The target is carbon monoxide dehydrogenase subunit G from Streptomycetaceae.

Target sequence: MAITVVRSFRVATPAPTVASYLEDFSNTEQWDPGTVRCRRLDPGPLAVGARWENTSRFRGRQATLDYRLVTREPHRLVFHGVNRTVSATDDIAIRPHGDGSLVTYRATLTFKGLLRFAEPILRRSFEDLADAVQVRLRHVLDALPPAPPDPPS

Starting nanobody, numbered sequentially along the chain: EVQLVESGGGVVQPGGSLRLSCAASGFIFSYFSMSWVRQAPGKGPEWVSWIKHNGGRIFYADSVKGRFTISRDNSKNTLYLQMNSLRPEDTALYYCARDYGSYPGRYSSYSSQGTLVTVSS

Structure prediction before any mutation:
Amino acid sequence: MAITVVRSFRVATPAPTVASYLEDFSNTEQWDPGTVRCRRLDPGPLAVGARWENTSRFRGRQATLDYRLVTREPHRLVFHGVNRTVSATDDIAIRPHGDGSLVTYRATLTFKGLLRFAEPILRRSFEDLADAVQVRLRHVLDALPPAPPDPPS
Amino acid sequence: EVQLVESGGGVVQPGGSLRLSCAASGFIFSYFSMSWVRQAPGKGPEWVSWIKHNGGRIFYADSVKGRFTISRDNSKNTLYLQMNSLRPEDTALYYCARDYGSYPGRYSSYSSQGTLVTVSS
Repeated sequence: MAITVVRSFRVATPAPTVASYLEDFSNTEQWDPGTVRCRRLDPGPLAVGARWENTSRFRGRQATLDYRLVTREPHRLVFHGVNRTVSATDDIAIRPHGDGSLVTYRATLTFKGLLRFAEPILRRSFEDLADAVQVRLRHVLDALPPAPPDPPS
Repeated sequence: EVQLVESGGGVVQPGGSLRLSCAASGFIFSYFSMSWVRQAPGKGPEWVSWIKHNGGRIFYADSVKGRFTISRDNSKNTLYLQMNSLRPEDTALYYCARDYGSYPGRYSSYSSQGTLVTVSS
């Protein structure tokens, strides 16, 4: 059973700055009200295959997922998280729009086993979390300092 | 409009204490981690302390650890820095800043005026 939510919103911050901020998944502690802790697990630079331990609270329950960066492109970031009972995909498109950006956040939760019979309740809770994330993420992204201009070569 | 207004600075003797406040307005204070930053005369800015948006995690620079305590009251939109066992090298302009990371080092250079702390005999 899978539940997908999508939110699109404009931010005043340019796309490269937004993407640079969002590619560090540890920053979910700042902008995702559901995230209790998000800790980088592996050494080295941020690249495809980077890993985090994400502990989140959903409907009063705490869950920890092993997250990986699976796509890193100029206009798209995709993260995939798993544990024994849940998988999650966070697919984030970041496109230039005027002097700022258009962010489209597609989040999918896949529940294993009998949770499919609770789908309307889980969907409502996931929609509510997505609304809270959109509000908070937009405020945080709008507040980011502008990236400096590219240096002359 | 975003405003951060610092207060509580002054002149104290070495070993003394001060409590700084930072009143925030124009943004949703409880959404943001916050930092204290200081700048001594003739030097660049030095990050001092950081507190998570909900108060759940705190970091200090090694130079102040054990002597300074950061706190926040989200119901009053106020950030605090309790400074104990002050030393002459703590003399600086202190200002607060919004911070965007899950750990220190991603704060804005956002400052209005700051509050001056002078530690001298």

All structures and outcomes here come from computational prediction, and none has been confirmed by experiment.

The first mutant of the nanobody, H53K/S102G, ranks far lower than the starting design. Originally, binder H53 hydrogen bonds to target R136 and the E29 backbone, while binder S102 bonds to the target S26 backbone. The mutant cannot be placed reliably on the target. A lysine near R136 may be repelled, and glycine may loosen the loop, but their effects cannot be separated. The starting design remains the current lead.

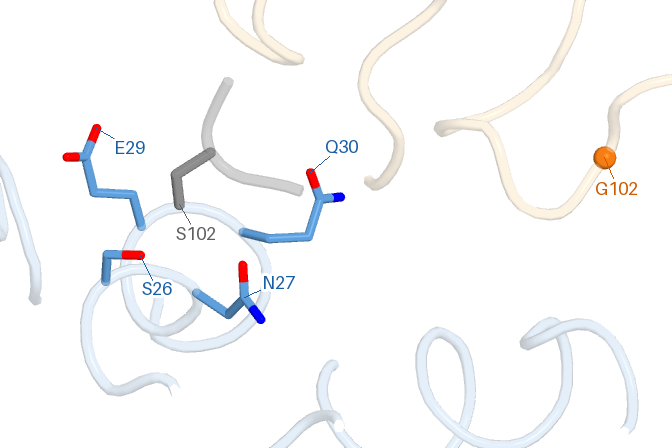
S102G overlaid on the starting pose, with the old side chain gray, the new residue orange and target S26, N27, E29 and Q30 blue. Dashes in these pictures mark polar contacts in a single prediction; the description keeps to bonds found in a majority of the models.

With F32L/R57Y/Y103N, predicted affinity falls sharply. In the current lead, F32 rests against target V140 and A143, R57 forms a salt bridge with target E29, and Y103 grazes target S26. No dependable binding geometry emerges for the mutant, plausibly because it both shrinks a hydrophobic contact and removes a charge pair.

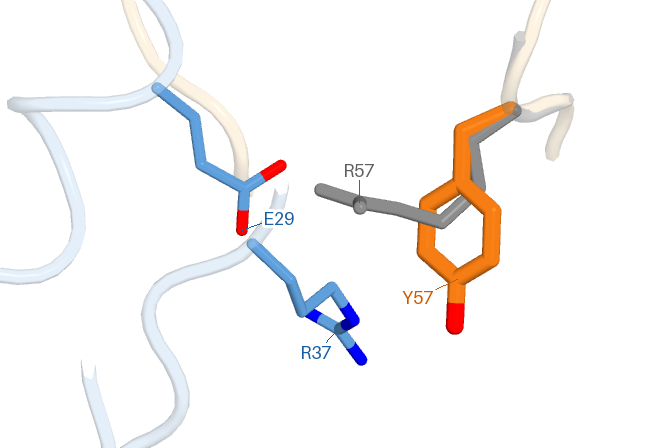
R57Y overlaid on the lead's pose, with target E29 and R37.

S102A alone leaves predicted affinity essentially unchanged. Alanine gives up the hydrogen bond to target S26, but lies against S26 and E29 and bonds to N27 through its backbone. Binder K52 also loses its bond to the target V36 backbone. The serine hydroxyl appears dispensable, although this mutant is not carried forward.

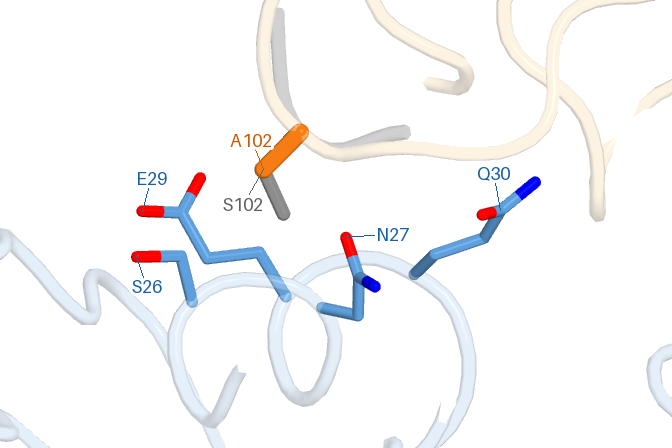
S102A beside target S26, N27, E29 and Q30.

Y31H is expected to reduce affinity greatly. Binder Y31 lies against R136 and H139 on a target helix, and its backbone hydrogen bonds to target Q30. The smaller, more polar histidine may cover this surface poorly, though the modelled complex is too uncertain to show its contacts.

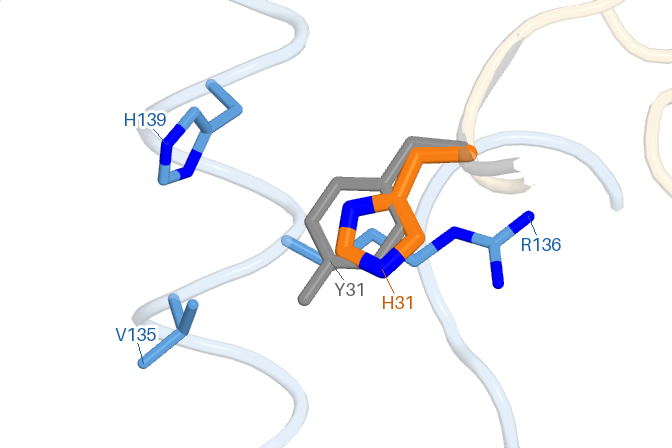
Y31H superimposed on the lead's pose, near target V135, R136 and H139.

For Y31F/H53K, predicted affinity decreases steeply. Phenylalanine keeps the ring that meets target R136 and H139 but lacks the hydroxyl, while lysine replaces a hydrogen bond partner of R136 with a like charge. The mutant has no reliable placement. H53K appears in both this and the first mutant, which makes it suspect without isolating it.

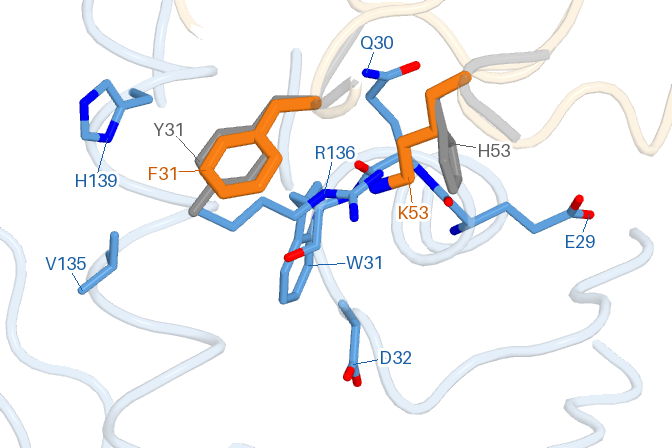
Y31F/H53K on the lead's pose, with target residues including E29, Q30, R136 and H139.

Y31D/K52Y/D99S ranks far below the current lead. It removes the ring against target R136 and H139, as well as the lysine paired with target E29; binder D99 only brushes target Q30. The new contacts are unresolved, and either of the first two losses could account for the result.

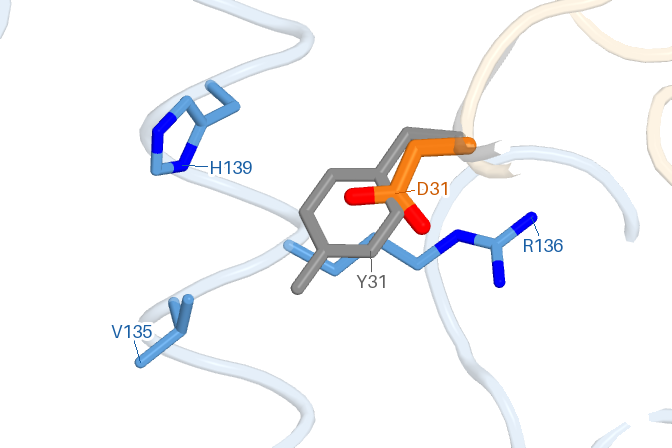
Y31D overlaid on the lead's pose, facing target V135, R136 and H139.

Y31R/Y100F is expected to hurt considerably. Arginine would bring a positive charge beside target R136. Binder Y100 sits against target A143, L144 and P145, and phenylalanine cannot keep its side-chain hydrogen bond to the A143 backbone. With two mutations and no trustworthy pose, the cause stays open.

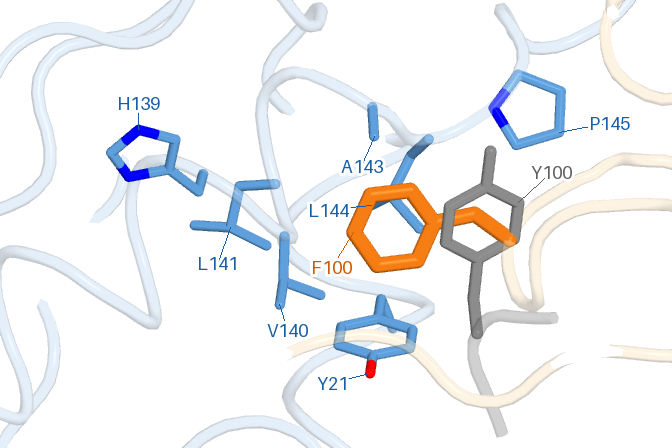
Y100F on the lead's pose, among target residues including Y21, A143, L144 and P145.

When K52Y is made alone, predicted affinity falls by a wide margin. Binder K52 lies along target E29, forms a salt bridge with it and hydrogen bonds to the V36 backbone. The tyrosine mutant finds no convincing placement, suggesting that a bulky neutral ring cannot stand in for a flexible, positively charged side chain.

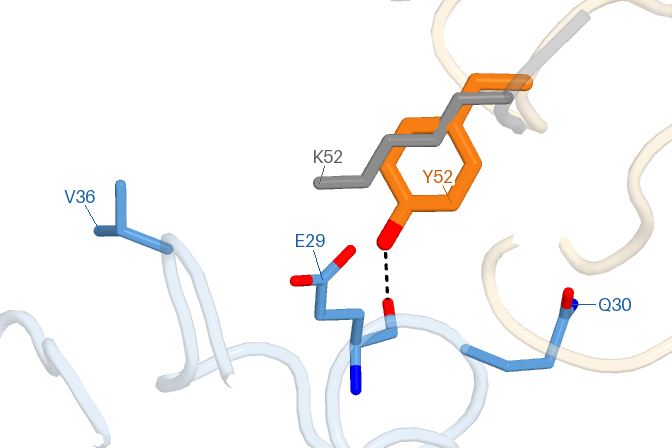
K52Y with target E29, Q30 and V36.

The mutant D99W/R106I ranks much lower. In the lead, D99 makes only marginal contact with target Q30, and R106 leans on target Y21. Tryptophan might crowd the binder's loop, and isoleucine might not reach Y21, but the predicted complex is too uncertain to support either idea.

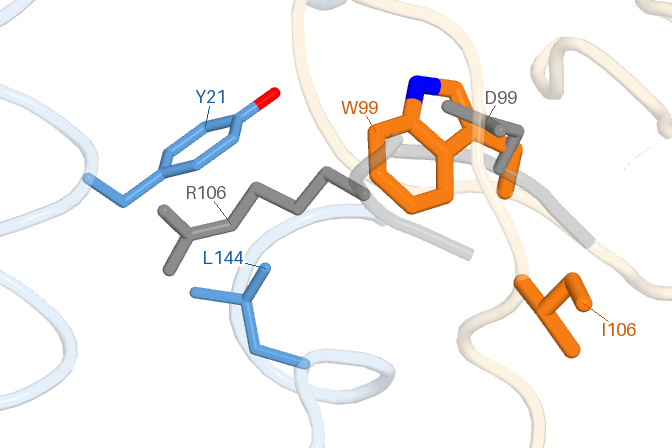
D99W/R106I superimposed on the lead's pose, with target Y21 and L144.

G101L brings a large decrease in predicted affinity. Binder G101 scarcely meets target N27 and Q30, so lost contacts alone do not explain why the mutant lacks a clear binding mode. There may be no room for a large side chain, or the loop may need backbone angles that favor glycine.

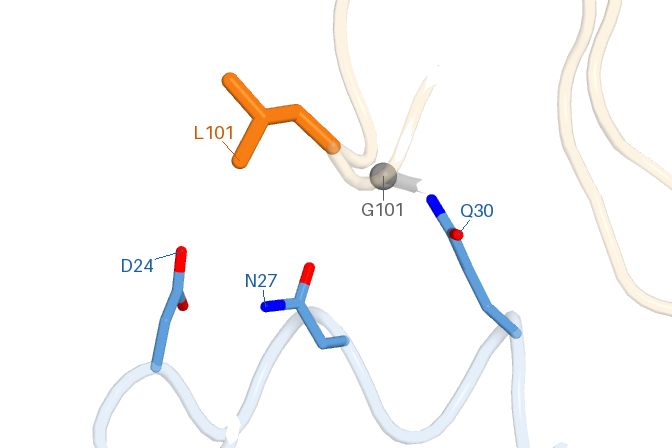
G101L near target D24, N27 and Q30.

K52H is expected to reduce affinity severely. Histidine is shorter than lysine and mostly uncharged at neutral pH, so it is unlikely to preserve the salt bridge to target E29. As with tyrosine, no reliable pose results, and both substitutions point to a need for lysine's charge and reach.

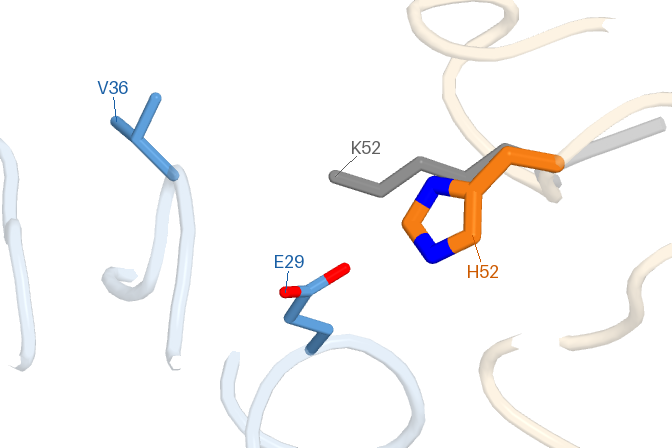
K52H beside target E29 and V36.

H53L ranks lower, though less drastically than K52H. Leucine offers a nonpolar surface but cannot reproduce histidine's hydrogen bonds to target R136 and the E29 backbone. Its own contacts are uncertain, yet the result suggests that this site rewards polar interactions over bulk alone.

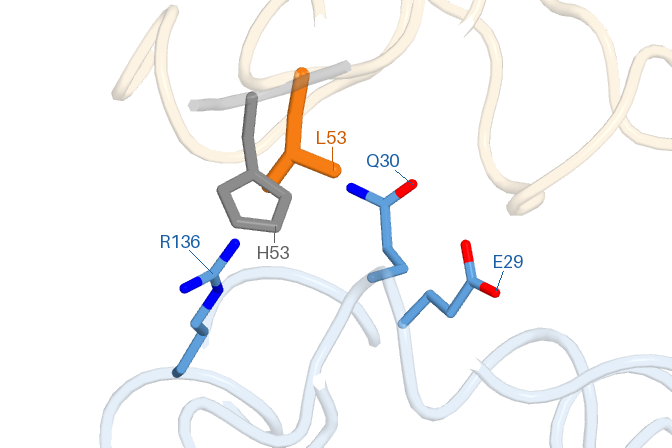
H53L with target E29, Q30 and R136.

Predicted affinity falls heavily with F32K/R98G/Y100F. Lysine puts a charge where F32 met the nonpolar target residues V140 and A143, and Y100F again deletes the hydroxyl. Binder R98 hardly reaches A143, though glycine there could alter the loop. The mutant cannot be positioned with confidence, and no single mutation can be blamed.

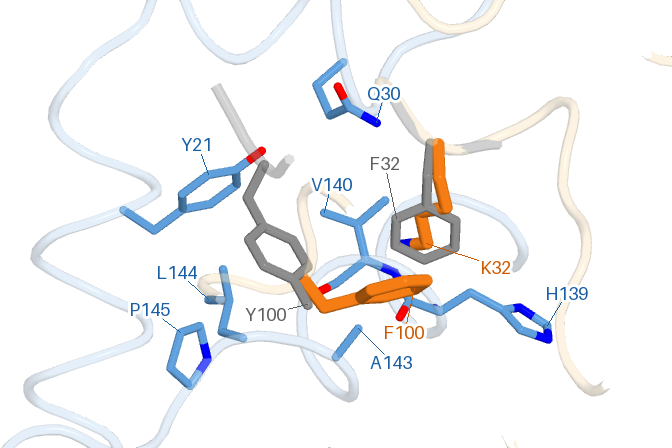
F32K and Y100F on the lead's pose, with target residues including Y21, V140, A143 and L144.

With S102A/S108T/S109P, predicted affinity rises. A102 stays against target E29 without the serine's bond to S26. Elsewhere, binder H53 gains contact with target Q30, while K52 loses its bond to the target V36 backbone. Positions 108 and 109 have no consistent target contact before or after. Because S102A alone was neutral, the other mutations may act indirectly, perhaps through loop shape. This mutant becomes the current lead.

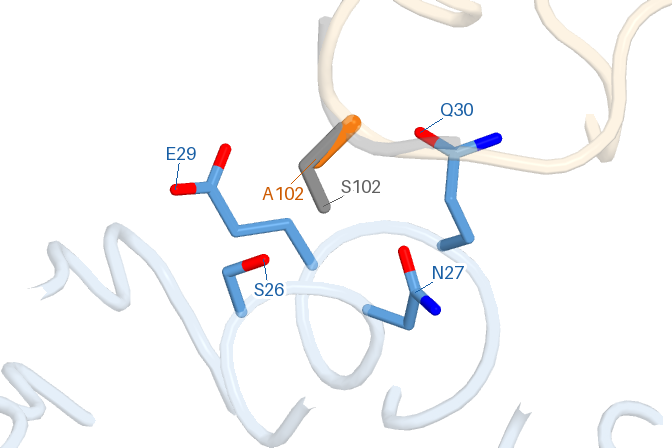
S102A in the triple mutant, with target S26, N27, E29 and Q30.

Built on that lead, Y31N/F32L/Y110I ranks far lower. It strips both aromatic rings from the target helix bearing R136, H139, V140 and A143, whereas binder Y110 has no persistent target contact. No credible pose remains, consistent with smaller side chains covering the helix poorly, although an indirect effect of Y110I is possible.

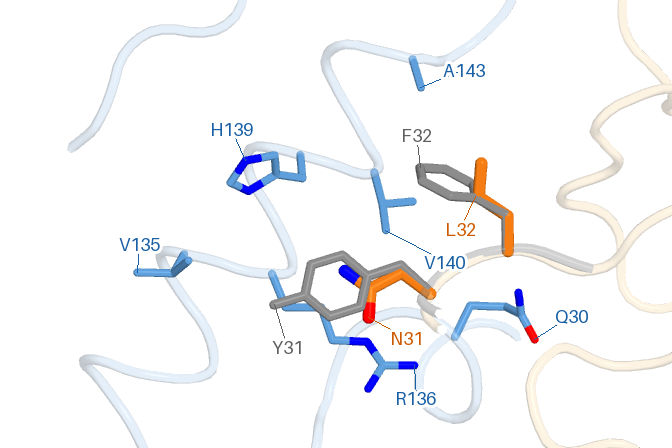
Y31N and F32L on the lead's pose, with target residues including R136, H139, V140 and A143.

Y100V is expected to enhance affinity. Valine keeps the backbone hydrogen bond to target Y21 and the contacts with A143 and L144, and now nestles against Y21 instead of P145. Binder A102 also gains a backbone bond to target N27. A compact hydrophobic side chain may let the loop settle better on this largely nonpolar patch. The mutation joins the current lead.

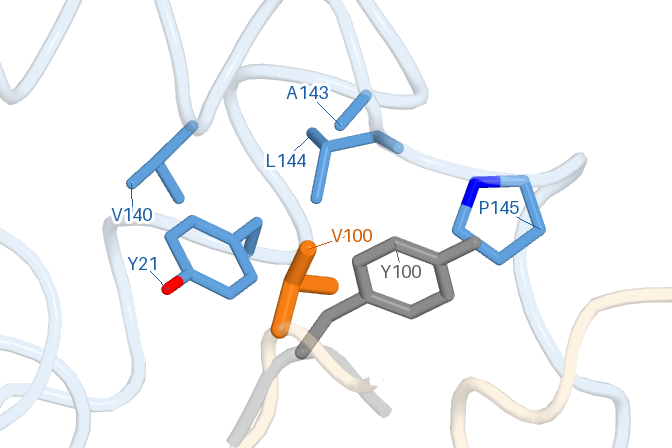
Y100V among target Y21, V140, A143, L144 and P145.

Adding R106K/P109S, which restores the original serine at 109, increases predicted affinity. In the lead, R106 only skims target S20, D24 and D150, and K106 makes no lasting contact. S109 lightly touches target A143 and P145, where proline had no steady partner. Binder Y31 gains contact with target V135, while V100 loses contact with target A143. These shifts do not clearly explain the gain. Both mutations are carried forward.

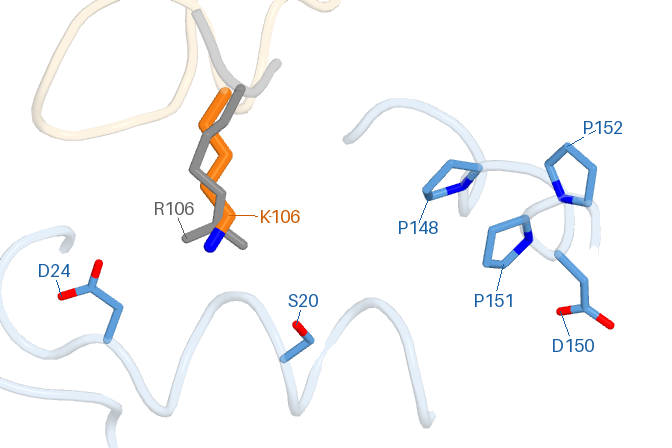
R106K with target residues including S20, D24 and D150.

F32Y/R57N ranks lower than the current lead. Y32 still meets target V140 and A143, and trades packing on H139 for a hydrogen bond to its backbone. N57 avoids the like charge of target R37, but gives up contact with it and the salt bridge to E29. Binder G101 also loses a backbone bond to target Q30. The missing charge pair is a plausible cause, though neither mutation is tested alone and neither is kept.

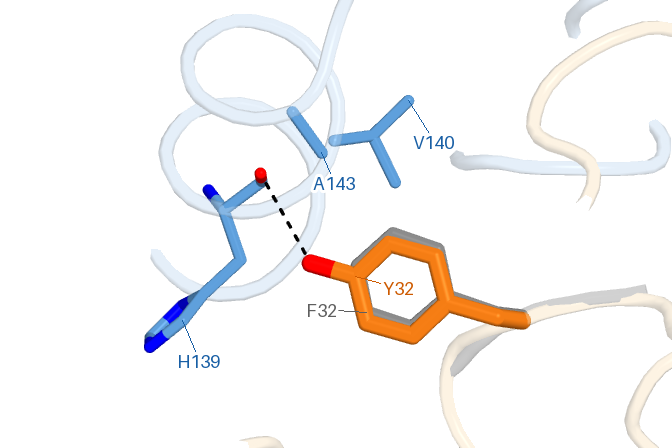
F32Y against target H139, V140 and A143.

The best design overall carries Y100V/S102A/R106K/S108T. It ranks far higher than the start, and its interface is predicted with confidence.

Final sequence: EVQLVESGGGVVQPGGSLRLSCAASGFIFSYFSMSWVRQAPGKGPEWVSWIKHNGGRIFYADSVKGRFTISRDNSKNTLYLQMNSLRPEDTALYYCARDVGAYPGKYTSYSSQGTLVTVSS

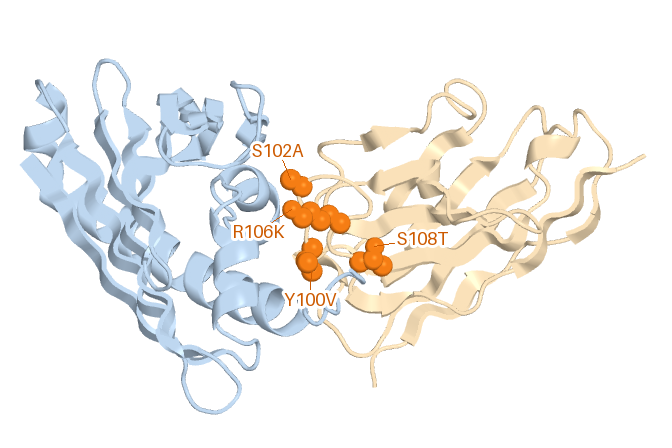
The final complex, with the target pale blue, the binder pale orange and side chains that differ from the start as orange spheres.

The predictions favor a binder that covers the target helix from V135 to A143 with hydrophobic and aromatic side chains, supplied here by I28, Y31 and F32. Around target E29 and Q30, they favor positive charge and hydrogen bonding: binder K52 and R57 pair with E29, S33 bonds to Q30, and H53 links the E29 backbone to target R136.

In the binder's long loop, the preference is for compact residues. V100, G101 and A102 make backbone hydrogen bonds to target Y21, Q30 and N27, respectively. Alongside them, Y103 bonds to target D24, and Y107 rests on target Y21 and P145.

The changes expected to hurt most clearly are replacing Y31 with histidine, exchanging K52 for a ring, making position 53 nonpolar and adding bulk at 101. The case for keeping F32 and R57 rests on combined mutations and is less certain. Positions 106, 108 and 109 make little contact in the final design, yet the predictions suggest that such peripheral sites are worth varying while the central contacts stay in place.